Q: The target is cytokinin riboside 5'-monophosphate phosphoribohydrolase from a Betaproteobacteria bacterium.

Target sequence: MPVKTVTVFCGSRSGKNAQWVSVASACGRSLAAHGLALVYGGGCNGLMGAVARAAMESKGQATGVIPESLLAIEPAMQGLTELLVVDSMHTRKSIMAERADAFLVLPGGIGTYEEFFEMWTWNQIGLHDKPIVLLNAFDFYTPLLQFLRQSVDHGFLNPKHHDHLKVATTVDQAIDFLLHA

Starting minibinder: LPDLERMSFAELMRRVAEIRRAAGNRDTPEVRAEVQEAFEYWLRSQSTDENVRLPSPANQARLR

Predicted complex (target, then binder):
Amino acid sequence: MPVKTVTVFCGSRSGKNAQWVSVASACGRSLAAHGLALVYGGGCNGLMGAVARAAMESKGQATGVIPESLLAIEPAMQGLTELLVVDSMHTRKSIMAERADAFLVLPGGIGTYEEFFEMWTWNQIGLHDKPIVLLNAFDFYTPLLQFLRQSVDHGFLNPKHHDHLKVATTVDQAIDFLLHA
Amino acid sequence: LPDLERMSFAELMRRVAEIRRAAGNRDTPEVRAEVQEAFEYWLRSQSTDENVRLPSPANQARLR
């Protein structure tokens, strides 16, 4: 089936260099330009805010899914196509996964990695076959990918499941993986 | 609309195991489709009116 909706996992911070925001914004613009609807965590800060803002400015569709507890700490993004306020991180992830035809993982912190690994684990145990694209912009994920190769080499991660993960190094390559999944 | 009962992850995995056992643990497109249906049902059961709030009436109209 063609991918129409992409769930993005990314950091709530901007990082220490403008290149991170630039990559997130380019992803948001490119998703909108290709008619791919965005689903994301609903926040207005960091890479999350950058991807959603860029998608909306490019006339794309963007759905945010944000826990009520995080709204007490920071505001949700304004002007989204849709904002869902949920009572737990579990419900947030369930909606983000249900709505997705594919997943795109940008740079981020622990929350980004937790989301990435959960979707990948669900694929490993056979619950879904949705594409997972990891954007290794500027070698951000290269140390993680080297570590995951150790898990394959030492027999903890089956190569079949490792091969499900698509690794892009540019925004254009990431979008190509999503469109041709 | 029927009220979806929240399904636990343990219940999902039991249903998945039953589907696989019924097929003799064969990995066929039909088995994968049935497992995916159970997974999608489980995902939907995690989001009910009790645990999702809409921020405005305009946004509520868009969720249908």

A: All the structures and effects on binding discussed here are computed predictions, not laboratory measurements.

Q: Might a variant with R to H at position 44 and L to I at position 54 be expected to bind more poorly?

A: The starting binder has no reliable placement, so its contacts are unknown. But no, the variant should bind better, and it becomes the parent sequence. H44, in the binder's second helix, hydrogen-bonds to target E98, while I54 rests against target L84. Isoleucine favors strands and may steady the binder's strand, though neither substitution is tested alone.

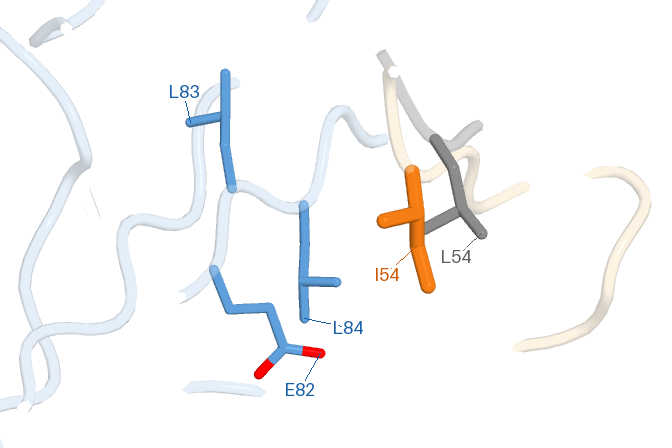
L to I at position 54, old side chain gray and new orange, with target E82, L83 and L84 in blue. Throughout, dashed lines are the polar contacts of just the one model drawn; some don't hold up in repeat predictions, and the text doesn't count them.

Q: Next come L to P at position 43, N to D at 51 and Q to L at 60. Binder L43 lies against target S94, A97 and E98, N51 pairs backbones with target D87, and Q60 grazes target L83. Does this variant at least match the parent sequence?

A: No, it is predicted to fall far short, with no dependable docking. Proline may disrupt the second helix.

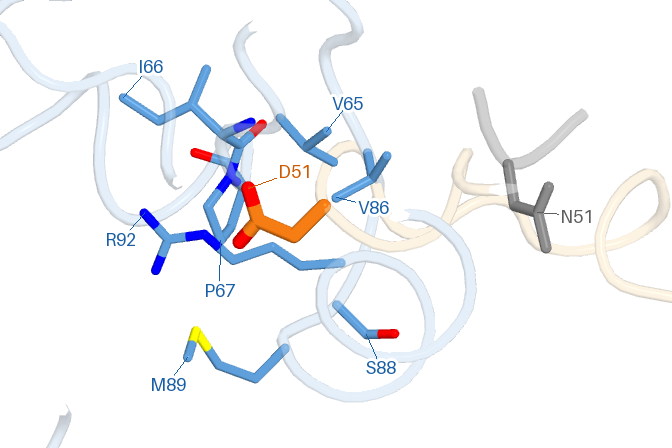
N to D at position 51, overlaid on the parent's pose near target V86, S88 and M89.

Q: Identify the impact of F to Y at position 9, F to L at 39 and L to I at 43. Both phenylalanines touch target L127, F39 also meets target W122 and H128, and L43 sits against the target helix bearing S94.

A: Predicted binding strength drops sharply, and the binder's placement becomes uncertain. These conservative substitutions may together spoil a close hydrophobic fit.

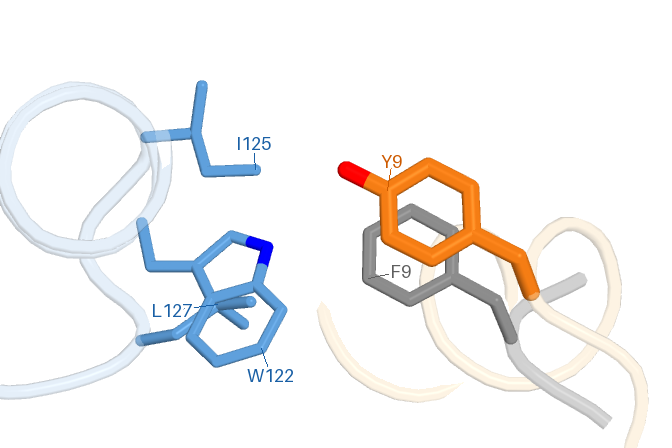
F to Y at position 9, overlaid on the parent's pose beside target W122, I125 and L127.

Q: Take L to F at position 12, V to R at 16 and A to S at 61. Binder L12 contacts target L127, V16 brushes it, and A61 has no steady partner. Would binding be better or worse?

A: Far worse, in prediction, with no clear binding mode. Extra bulk and charge probably suit the nonpolar target L127 poorly.

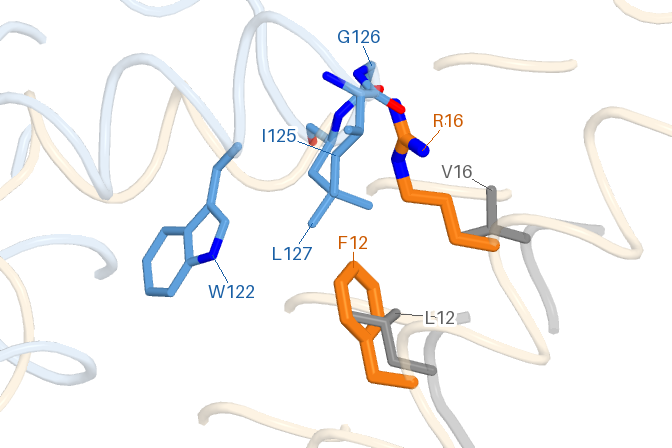
V to R at position 16 and L to F at 12, overlaid on the parent's pose near target I125 and L127.

Q: After R to E at position 20, R to D at 32 and A to G at 61, how well does it bind? Binder R20 hydrogen-bonds to target I125's backbone, R32 skims target D129, and A61 lacks a lasting contact.

A: It is expected to bind much less well, and it finds no convincing position. Glutamate cannot donate arginine's hydrogen bond, and aspartate may repel target D129.

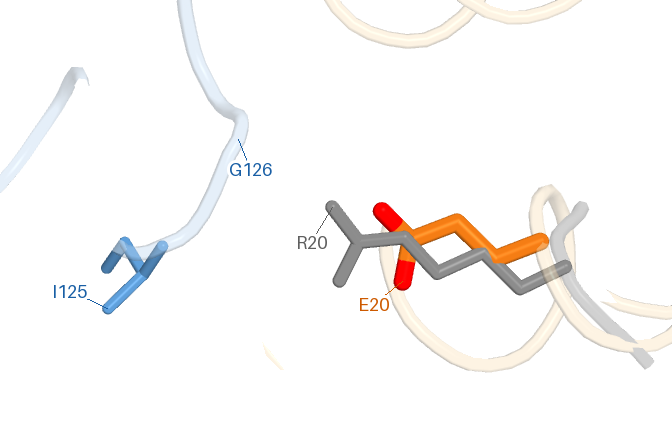
R to E at position 20, overlaid on the parent's pose beside target I125 and G126.

Q: Might F to L at position 9 with Q to N at 36 weaken binding? Binder F9 leans on target L127, and Q36 hydrogen-bonds to target D129.

A: Yes, much poorer binding is expected, without a trustworthy arrangement. The smaller side chains may not reach their partners.

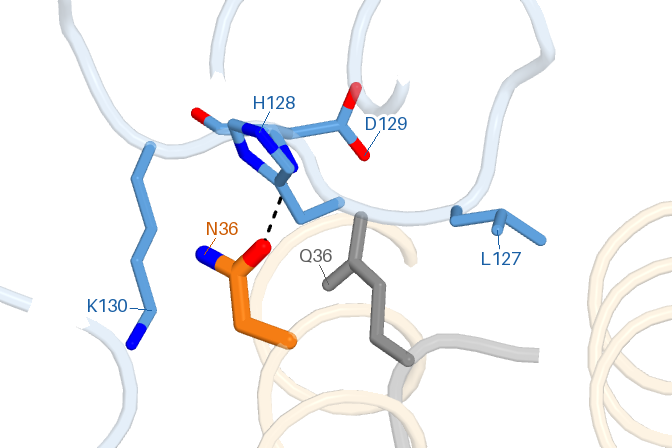
Q to N at position 36, with target L127, H128, D129 and K130.

Q: Consider R to Q at position 20, L to S at 43 and Q to N at 60. The old residues respectively meet target I125, lie along the S94 helix and graze L83. Is this variant at least as good as the parent sequence?

A: No, modelled binding is far weaker, and no definite complex emerges. Serine probably gives up leucine's packing, and glutamine may not reach target I125.

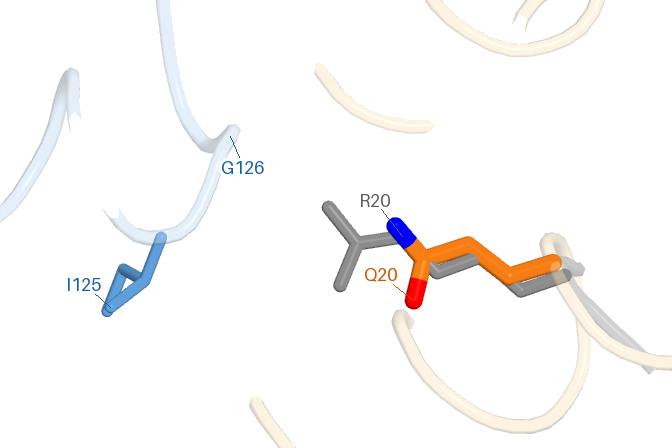
R to Q at position 20, overlaid on the parent's pose near target I125 and G126.

Q: What is the impact of E to R at position 40, L to A at 43 and R to Q at 62? Binder E40 forms a salt bridge with target K130, L43 covers target A97 and its neighbors, and R62 has no regular partner.

A: Computed binding strength falls steeply, leaving the docking unresolved. Alanine may leave a gap against the target helix, though the charge changes could also contribute.

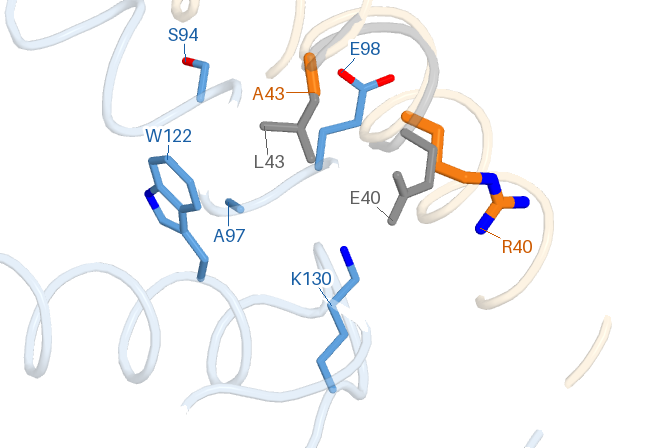
L to A at position 43 and E to R at 40, with target S94, A97, E98 and K130.

Q: Would R to L at position 20 alone, replacing the side chain bonded to target I125's backbone, bind better or worse?

A: Far worse, by prediction, with no secure placement. This isolates binder R20, whose hydrogen bond probably anchors the first helix in a way leucine cannot.

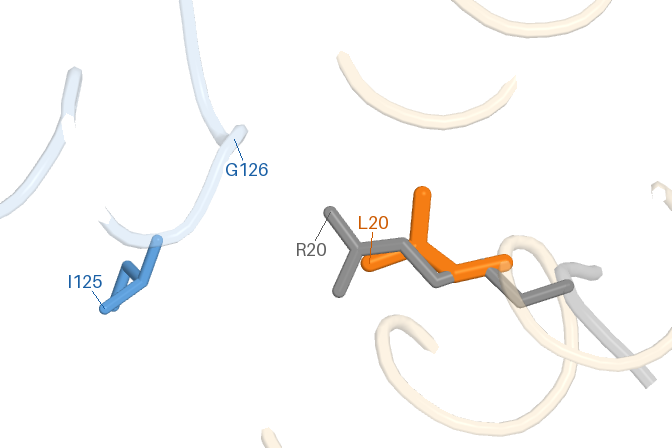
R to L at position 20, overlaid on the parent's pose beside target I125 and G126.

Q: How does it bind after F to L at position 9 and R to K at 20, which contact target L127 and I125 respectively?

A: Much less well, the prediction suggests, and its location is uncertain. Lysine keeps the charge but may lack arginine's reach and bonding geometry; losing the aromatic ring could also matter.

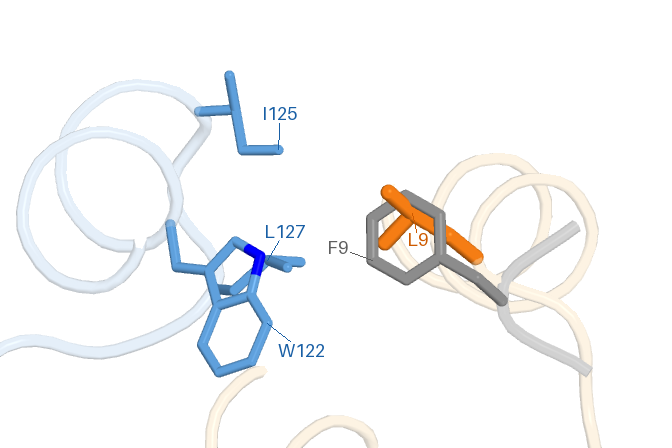
F to L at position 9, with target W122, I125 and L127.

Q: Might P to L at position 55 be expected to bind more poorly? This proline, in the binder's strand, rests on target L83 and V85.

A: No, it should bind far better, and this variant becomes the parent sequence. L55 keeps both contacts and adds a backbone hydrogen bond to target L83. Unlike proline, leucine has a backbone NH to donate, which probably extends the strand pairing. Elsewhere, binder V52 replaces S47 against target I95, and binder Q60 hydrogen-bonds to target L80's backbone.

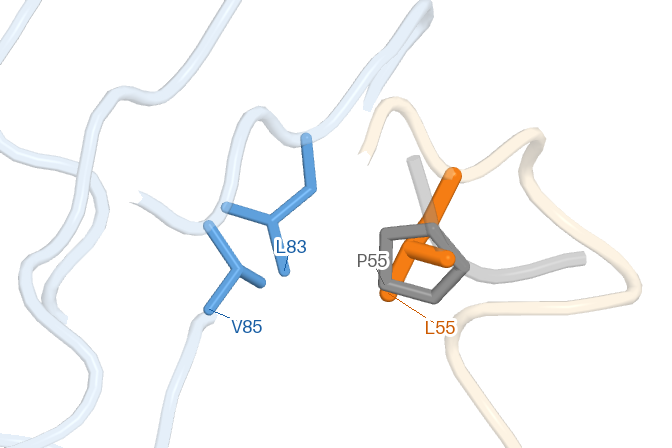
P to L at position 55, with target L83 and V85.

Q: Now take E to R at position 40, H to R at 44 and D to E at 49. Binder E40 pairs with target K130, H44 bonds to target E98, and D49 has no steady contact. Does this variant measure up to the parent sequence?

A: Yes, it is predicted to surpass it, and all three substitutions carry forward. The restored R44 forms a salt bridge with target E98, while R40 and E49 have no stable partners. That bridge may outweigh the one lost with target K130, but the effects are not separated.

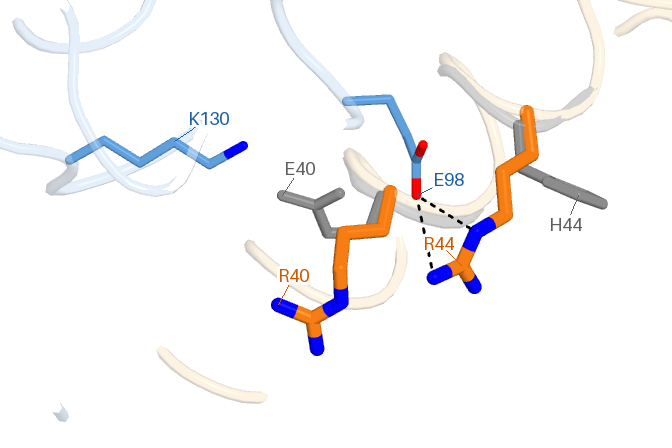
H to R at position 44 and E to R at 40, with target E98 and K130.

Q: Identify the impact of L to N at position 43 and Q to R at 46. Binder L43 now touches target S94, A97, E98 and W122; Q46 hydrogen-bonds to target H90 and contacts S94.

A: Predicted binding strength decreases greatly, with no credible docking. Asparagine may be too polar for leucine's niche, and arginine too large beside target H90.

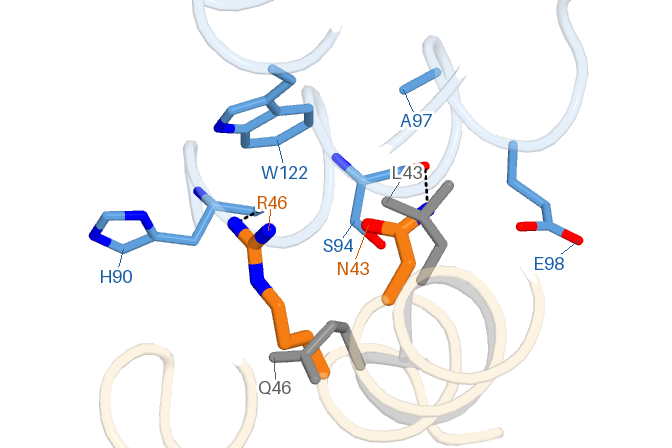
L to N at position 43 and Q to R at 46, with target H90, S94 and W122.

Q: Would F to H at position 39, N to Q at 51 and L to Q at 55 bind better or worse? Binder F39 nestles among target W122, L127 and H128, while N51 and L55 pair backbones with target D87 and L83.

A: Far worse is the prediction, and no orientation is well supported. Glutamine can still make backbone bonds, so lost hydrophobic packing is a plausible cause.

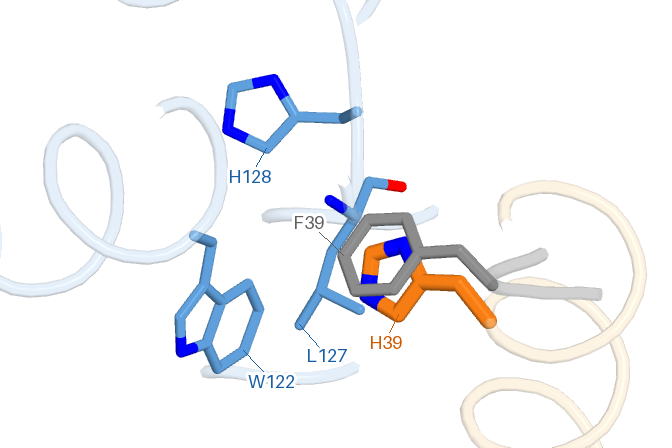
F to H at position 39, with target W122, L127 and H128.

Q: After E to P at position 5, R to K at 53 and L to Y at 55, how well does it bind? Binder E5 has no steady partner. R53 and L55 pair backbones with target V85 and L83, and R53 also forms a salt bridge with target E68.

A: It is expected to bind better, and becomes the parent sequence. Both backbone bonds persist, Y55 lies against target V85, and binder P57 gains contact with target T81. P5 stays unengaged, and the salt bridges to target E68 and E98 disappear, so the contacts do not readily explain the gain.

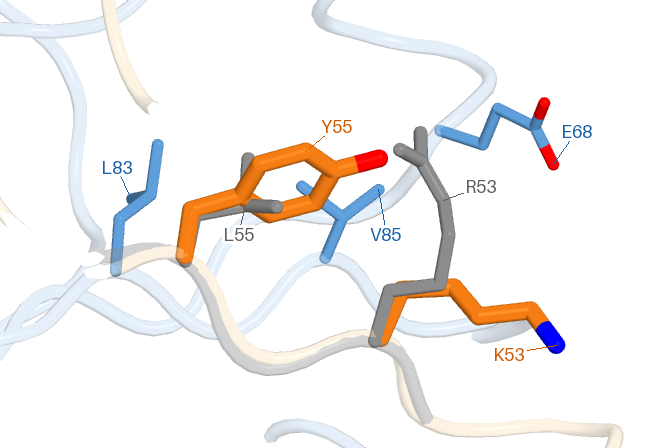
R to K at position 53 and L to Y at 55, with target E68, L83 and V85.

Q: Might F to L at position 39, L to K at 43 and L to W at 63 weaken binding? Binder F39 and L43 both touch target W122, while L63 brushes target L83 and V85.

A: Yes, far poorer binding is expected, with no settled placement. Removing a ring and adding charge probably disrupts packing around target W122.

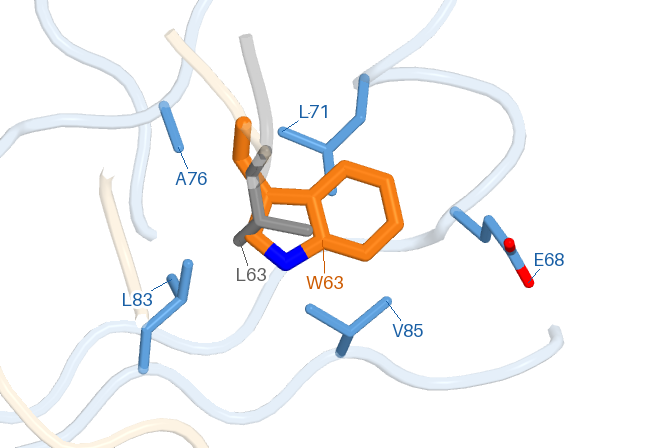
L to W at position 63, with target L71, L83 and V85.

Q: Consider Q to R at position 36, K to I at 53 and R to T at 64. Binder Q36 touches target H128 and bonds to D129, K53 pairs with target V85, and R64 grazes target Q78. Does this variant at least equal the parent sequence?

A: No, predicted binding falls short. Yet R36 forms a salt bridge with target D129, I53 keeps the backbone bond, and T64 rests on target Q78. The contacts leave the decline largely unexplained.

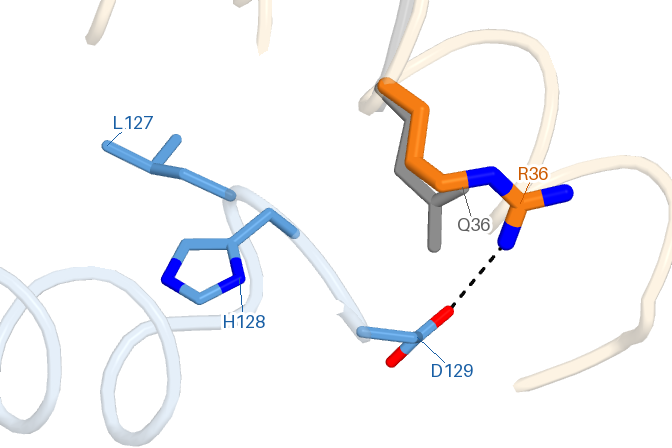
Q to R at position 36, with target L127, H128 and D129.

Q: What is the impact of R to F at position 20 and L to I at both 43 and 63? Binder R20 bonds to target I125, L43 contacts target S94, A97, E98 and W122, and L63 skims target L83 and V85.

A: Computed binding strength decreases sharply. F20 only brushes target I125, and I43 retains just target E98. These losses probably outweigh the gains, which include I63 against target L71 and a salt bridge from binder R6 to target D87.

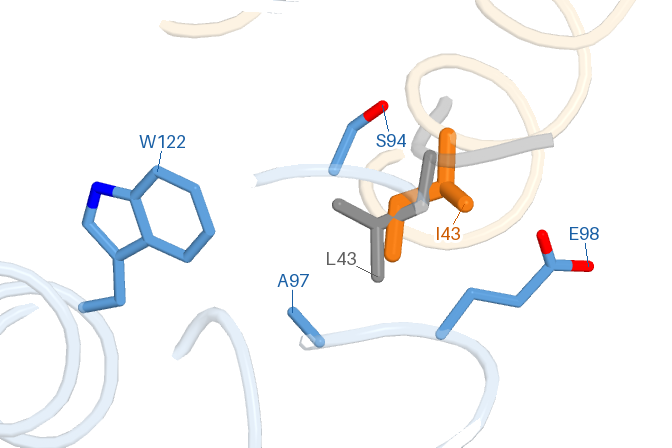
L to I at position 43, with target S94, A97, E98 and W122.

Q: Which design comes out best?

A: The one carrying P5, R40, E49, K53, I54 and Y55, predicted to bind far better than the start: LPDLPRMSFAELMRRVAEIRRAAGNRDTPEVRAEVQEAFRYWLRSQSTEENVKIYSPANQARLR

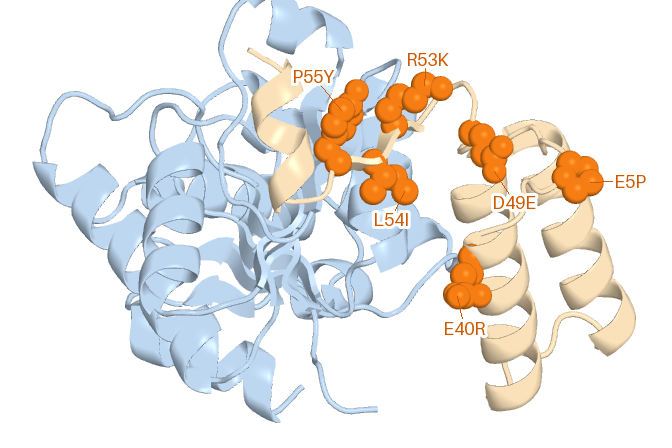
The final complex, target pale blue and binder pale orange, with side chains that differ from the start as orange spheres.

Q: What does this target want from a binder?

A: The predictions favor a binder strand paired with target L83 and V85, with hydrophobic V52 and I54 against target L84. Binder position 55 does best with a backbone NH and a large side chain, such as leucine or tyrosine.

On the binder's helices, they favor aromatic F9 and F39 plus L12 around target L127, leucine at 43 between the target's S94 helix and W122, and arginine at 20 for target I125's backbone. Glutamines at 36 and 46 supply hydrogen bonds to target D129 and H90.

They disfavor proline at 55 and replacing binder R20, F9, F39 or L43, even conservatively, though only positions 20 and 55 are tested alone.